Designing a minibinder against flavin reductase

The starting design was a helical minibinder of 64 residues, and the model could not place it reliably anywhere on its target, a flavin reductase from Pseudomonadota. All structures and binding effects described here were computed, and only experiments could confirm them.

Target sequence: MNQPSKDELAAQYKAGMRRLAAGVSLITTGHGETQAGLIATAVNSVSADPPTLLICVNQSASAHDIIAACGNFCVNILPTACIDIAGQFSSSARRSERFASGEWRTLASGAPVLCDALASFDCRVTQQIAYHSHTIFLGEILDVRVTETEVEPLIYLDRNFHRGVSPYQLNPA

Starting binder: MDIQETFDLLYKLDEEDAKRLGRPKKTQDEINRIVVEMSKYYEANGGQITEEEARARLRYLISQ

A model of the two together, with the target as the first chain:
Amino acid sequence: MNQPSKDELAAQYKAGMRRLAAGVSLITTGHGETQAGLIATAVNSVSADPPTLLICVNQSASAHDIIAACGNFCVNILPTACIDIAGQFSSSARRSERFASGEWRTLASGAPVLCDALASFDCRVTQQIAYHSHTIFLGEILDVRVTETEVEPLIYLDRNFHRGVSPYQLNPA
Amino acid sequence: MDIQETFDLLYKLDEEDAKRLGRPKKTQDEINRIVVEMSKYYEANGGQITEEEARARLRYLISQ
């Protein structure tokens, strides 16, 4: 009946957000030898004309200030096969392994692009909006790479990585 | 000189300094820290600095 306290609301917010299944992306940024990245699920489309994405990044993430400084980012949609790369970017203890394995290239922005990603959206930052602990970066998409492989996305749900989705036919013939 | 050009310059200056002094090249974490400091420097100077200013600042940061 009573409204929750601030702490109770924060706990319920986190519990509720754990119910939200999301595709896992690797956000990469950099220029030349400068490289950084983070694992993220807070990625969303914004516009088709011009093509625009947003990402929402914790200001405490090591990549946050690099995205701001380089003014670019690439959203690399991860397949299940890239679970080890996801682990490398999810743990500060594994930072030295990042970019040392895997196959990488660049597109228009100069951000690192993971060749094994299901798709990569190469962006220039056009706006950033700081809000409490996070920054929303708006990115105009300069180039898109889509890999011609079977789509097996890496999923994040309830604090765990998951693999495999089975299609469900909502409108049977 | 735009800020992305200074990142290219950073790599070159670090390599030159490392060779001259016989030190290892800076790690990724060290480079990233300098990139952040250059971004702050650009912001403090209205988002625009000369190549001469950029070189001087980069050499200072590399020497730290």

Each mutant was made from the best design so far, called the template, and compared with it. Mutations always refer to the binder.

1. With Phe7Met, Ile31Leu and Val35Ala, computed binding went down. All three exchanged one nonpolar side chain for another, at position 7 in the first helix and positions 31 and 35 in the second. Neither design had a dependable pose, so contacts could not explain the decline. The starting design remained the template.

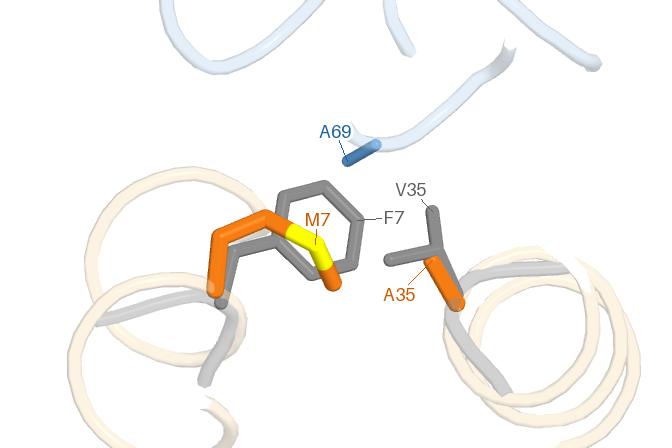
Phe7Met and Val35Ala near target Ala69, with the old binder laid onto the new pose, old side chains in gray, new ones in orange and target residues in blue. In every panel, a dashed line is a polar contact in that particular model; the text counts only contacts that most of the models share.

2. Asp2Thr, Gln4Leu and Tyr11Ser sent computed binding sharply up, and the binder took a defined position. Leu4, in the first helix, packed against target His31 and Cys70, and its backbone hydrogen-bonded to that histidine. Thr2, in a loop, made no lasting contact, while Ser11 only grazed target Glu33. Leucine is easier to bury than polar glutamine, making it a plausible source of the gain, although its effect was not isolated. This mutant became the template.

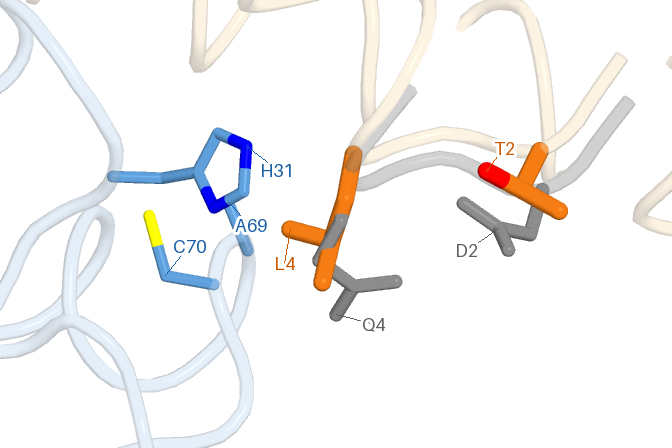
Gln4Leu and Asp2Thr, with target His31, Ala69 and Cys70.

3. Ser11Met, Gln28Glu and Ile31Ala brought computed binding far down, leaving no reliable pose. In the template's second helix, Gln28 had hydrogen-bonded to the backbone of target Glu33 and Gln35, and Ile31 had rested on target Thr34. Glutamate lacks glutamine's hydrogen-bond donor and would bring negative charge near an acidic residue, while alanine offers less packing surface. Either might have contributed.

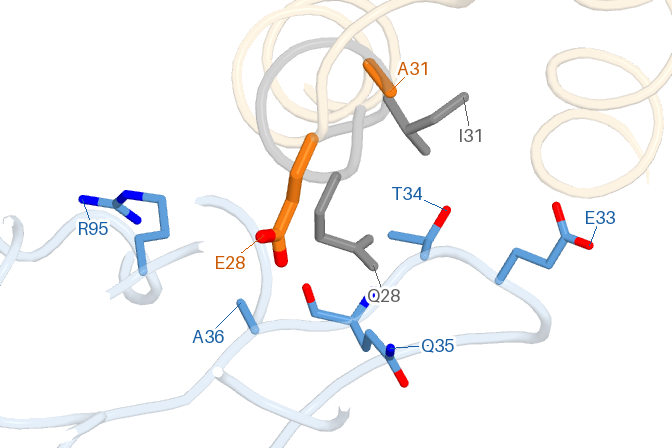
Gln28Glu and Ile31Ala, with target Glu33, Thr34, Gln35, Ala36 and Arg95.

4. After Leu4Tyr, Asp8Ala and Asp29Thr, computed binding fell steeply and the binder's placement became uncertain. Asp8 in the first helix had hydrogen-bonded to target His31, and Asp29 in the second had formed a salt bridge with target Arg95. Alanine's side chain cannot hydrogen-bond and threonine carries no charge, so both interactions were probably forfeited. Tyrosine may also have fitted poorly in leucine's place.

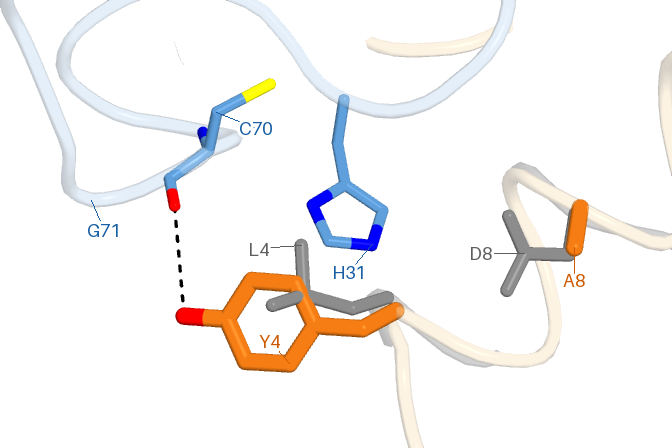
Leu4Tyr and Asp8Ala beside target His31, Cys70 and Gly71.

5. Leu4Ser, Asn32Ile and Val35Ile lowered computed binding greatly, and no clear pose emerged. The binder's Asn32 had hydrogen-bonded to the backbone of target Gln35 while lying against target Ile66, and isoleucine could offer only the packing. Serine shrank the side chain facing target His31 and Cys70, whereas Ile35 added bulk where valine had met target Thr34 and Ile66. Their effects could not be separated.

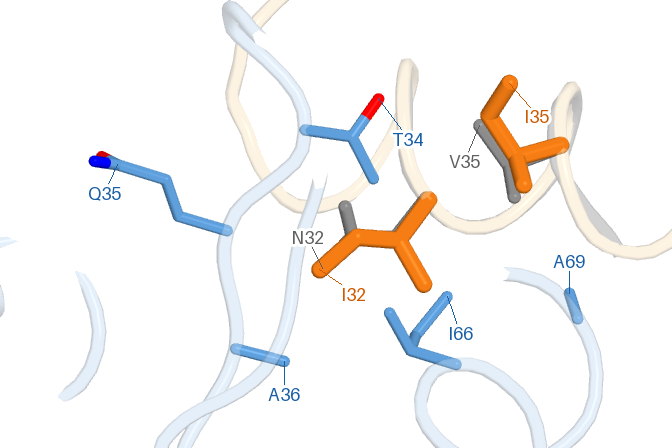
Asn32Ile and Val35Ile laid onto the template's pose, near target Thr34, Gln35 and Ile66.

6. Pairing Phe7Met with Val36Tyr drove computed binding far down. The ring of Phe7 had lain against target His31, Ala69 and Cys70, bridging a strand and a helix, while Val36 had touched target Asp65. The mutant could not be placed with confidence. Flexible methionine may have been a poor substitute for a flat ring, or tyrosine too large for valine's space.

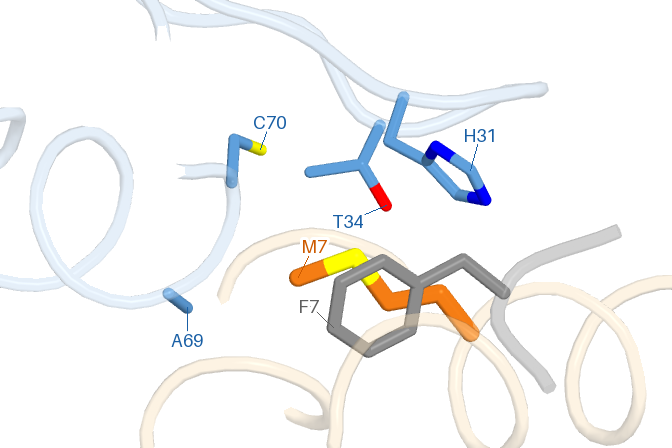
Phe7Met among target His31, Thr34, Ala69 and Cys70.

7. With Leu4Asn, Ser11Lys and Val35Gln, computed binding dropped heavily and the pose was no longer defined. Polar amides replaced the leucine on target His31 and Cys70 and the valine on target Thr34 and Ile66. Burying an amide without a hydrogen-bond partner is costly, which may account for the drop. Any attraction between Lys11 and target Glu33 was not enough to compensate.

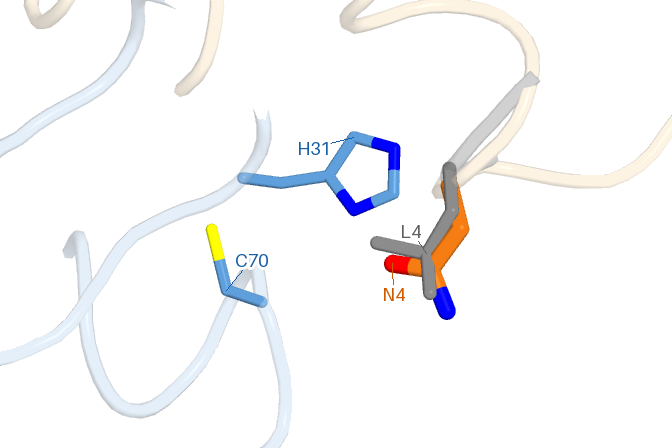
Leu4Asn laid onto the template's pose, beside target His31 and Cys70.

8. Leu4Ala, Asp29Ser and Asn32Ile produced a large fall in computed binding. Without a trustworthy pose, the reasons could only be inferred from the template. Alanine would reach less of target His31 and Cys70, serine could not pair its charge with target Arg95 as aspartate had, being neutral, and isoleucine had no amide to offer the backbone of target Gln35.

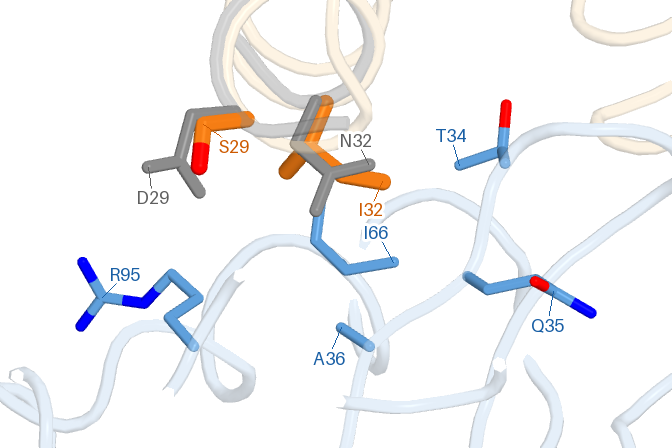
Asn32Ile and Asp29Ser laid onto the template's pose, with target Gln35, Ile66 and Arg95.

9. Computed binding went far down with Asp8Ser and Asn32Val. The binder lost its defined placement even though Leu4 and Phe7 were intact, suggesting that their packing alone was insufficient. Serine is shorter than aspartate and may not have reached target His31, while valine's side chain could not hydrogen-bond to the backbone of target Gln35.

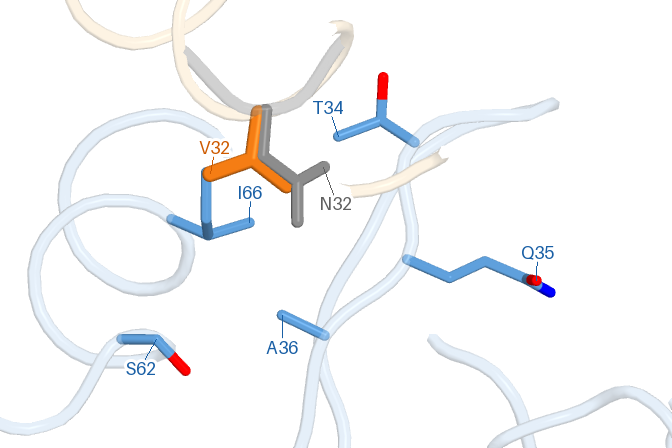
Asn32Val laid onto the template's pose, near target Thr34, Gln35, Ala36, Ser62 and Ile66.

10. Leu4Phe and Asp29Glu took computed binding sharply down, although a pose survived. Phe4 still lay against target His31 and Cys70, but its backbone hydrogen bond to the histidine was gone, perhaps because the larger ring shifted the helix. Glu29 kept the negative charge yet only brushed target Arg95. A salt bridge depends on geometry as well as charge, so even a conservative exchange can lose it.

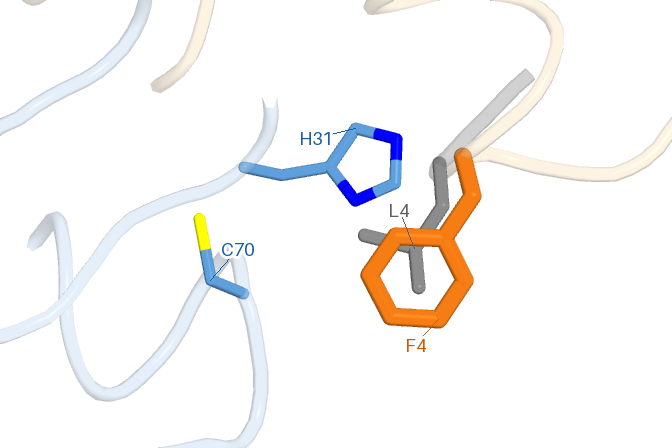
Leu4Phe beside target His31 and Cys70.

11. For Leu4Phe, Asp8Gly and Asp29Asn, computed binding was far lower, with no settled pose. Besides placing a ring at position 4, this mutant removed the side chain that had hydrogen-bonded to target His31 and neutralized the partner of target Arg95. Glycine, which favors a flexible backbone, may also have loosened the first helix.

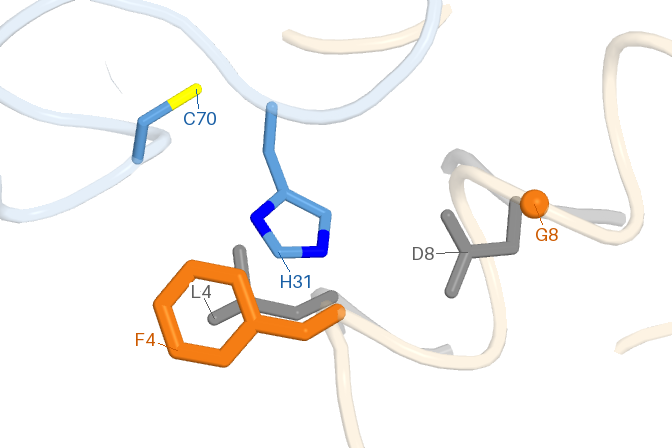
Leu4Phe and Asp8Gly, with target His31 and Cys70.

12. Ile3Pro, Leu4Pro and Asp29Leu cut computed binding severely. The binder could still be placed, and Pro4 retained both the packing and the backbone hydrogen bond with target His31, but it no longer met target Cys70. Position 3 lost its faint touch on target Ala69, and Leu29 found no stable contact to replace the salt bridge to target Arg95. This thinner interface was a likely cause.

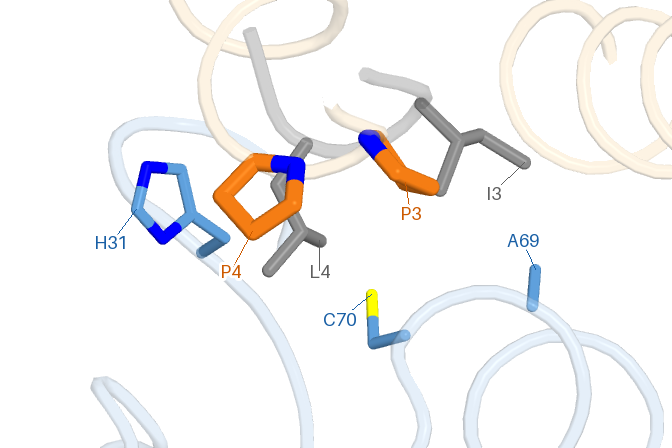
Leu4Pro and Ile3Pro near target His31, Ala69 and Cys70.

13. With Leu4Val, Asp29Pro and Val35Ile, computed binding went down by a wide margin, and the pose became unreliable. Valine is nonpolar but shorter than leucine, so it may have covered target His31 and Cys70 less well. Proline removed the charge facing target Arg95 and could have distorted the second helix, where Ile35 also added bulk near target Thr34 and Ile66.

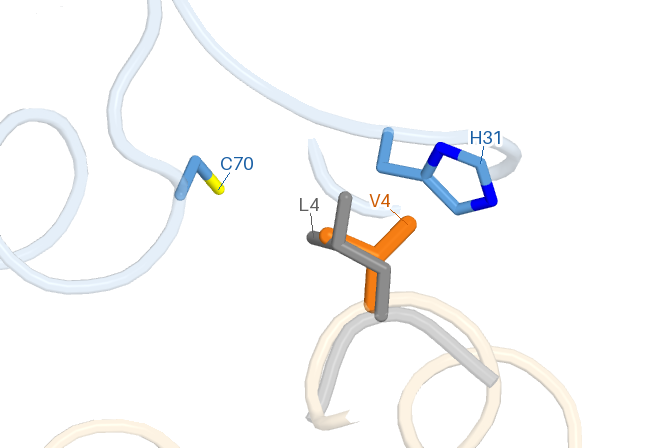
Leu4Val beside target His31 and Cys70.

14. Leu4Gln, Val35Asn and Val36Asn pushed computed binding far down and left the placement unresolved. Each put an amide where a nonpolar side chain had packed: position 4 on target His31 and Cys70, position 35 on target Thr34 and Ile66, and position 36 on target Asp65. The starting design had also carried Gln4 and lacked a clear pose, which supported a role for leucine without proving it.

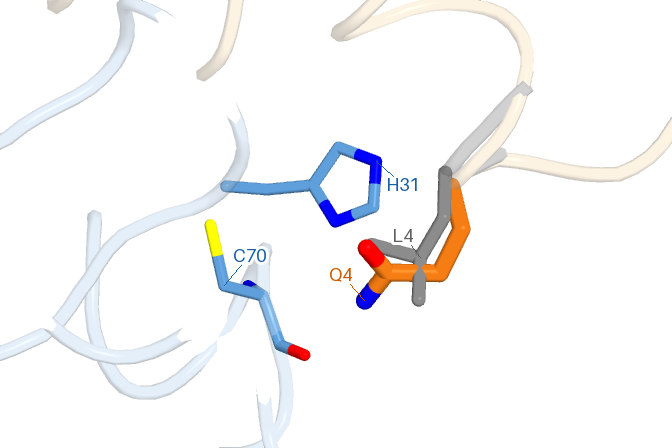
Leu4Gln laid onto the template's pose, with target His31 and Cys70.

15. With Ser11Tyr and Arg57Tyr, computed binding went up greatly. Where serine had only grazed target Glu33, Tyr11 lay across the target's Gly32 and Glu33 loop. It hydrogen-bonded to the backbone of target His31 and Thr34, and to that threonine's side chain. Elsewhere, Asp29 gained packing against target Arg95, and Val35 lost contact with target Ile66. Tyr57, in the third helix, had no persistent target contact, like the arginine before it, so Tyr11 was the likelier cause, though it was not tested alone. Since this restored the original tyrosine, the gain in mutant 2 had probably come despite its removal. Both mutations were carried into the new template.

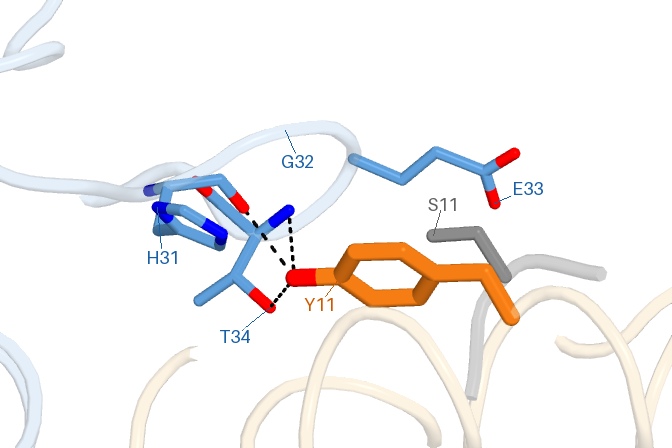
Ser11Tyr with target His31, Gly32, Glu33 and Thr34.

16. Asp8Glu, Tyr11Asp and Val35Ile sent computed binding steeply down, with no dependable pose. Aspartate at position 11 lacked tyrosine's ring and reach, and its charge may have been repelled by target Glu33. The other mutations enlarged side chains that already met target His31 and Thr34, possibly disturbing their fit.

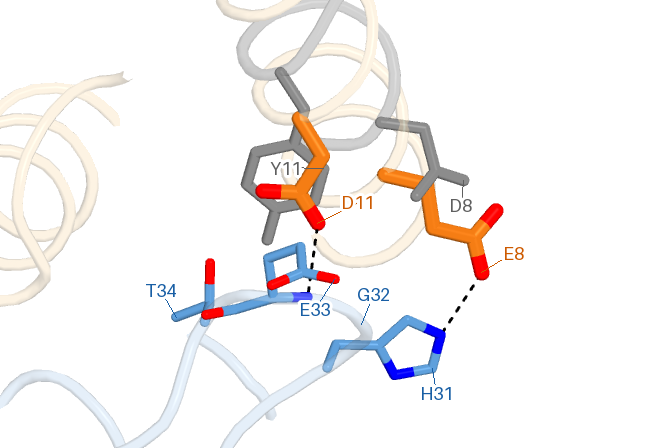
Tyr11Asp and Asp8Glu, with target His31, Gly32, Glu33 and Thr34.

The best design overall was mutant 15, with a confidently predicted interface and computed binding far above that of the start. Because position 11 had returned to tyrosine, its net mutations were Asp2Thr, Gln4Leu and Arg57Tyr.

Final binder: MTILETFDLLYKLDEEDAKRLGRPKKTQDEINRIVVEMSKYYEANGGQITEEEARAYLRYLISQ

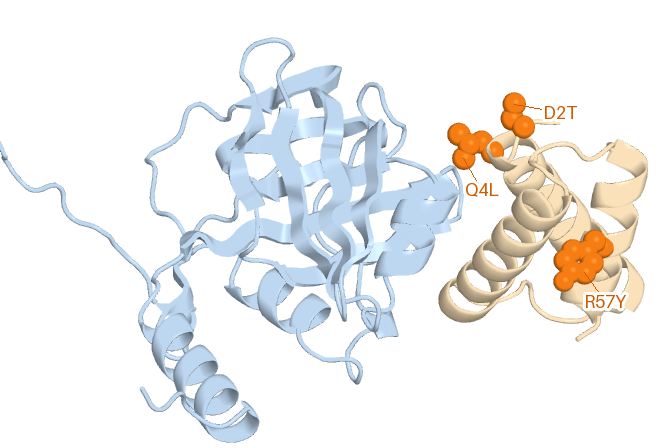
The whole final complex, with the target in pale blue, the binder in pale orange and side chains that differ from the start as orange spheres.

The predictions favored a binder whose first two helices covered the target's His31 to Gln35 stretch and the neighboring helix bearing Asp65, Ile66, Ala69 and Cys70. On the first helix, this meant leucine at position 4 and an aromatic ring at 7 against target His31 and Cys70, aspartate at 8 to hydrogen-bond to that histidine, and tyrosine at 11 to combine loop packing with backbone hydrogen bonds. In the binder's connecting loop, Lys25 formed a salt bridge with target Glu33, though it was never varied.

On the second helix, the predictions favored the amides Gln28 and Asn32 for bonding to the target backbone, Asp29 beside target Arg95, and compact valines at 35 and 36 against target Thr34 and Asp65. Ser39, also untested, rested on target Ala69. They disfavored mutants that replaced Leu4, even with another nonpolar residue, made the packing positions polar, made position 32 nonpolar, altered Asp8 or Asp29, or put acids near target Glu33. Because every mutant carried several mutations, each of these preferences remained an inference.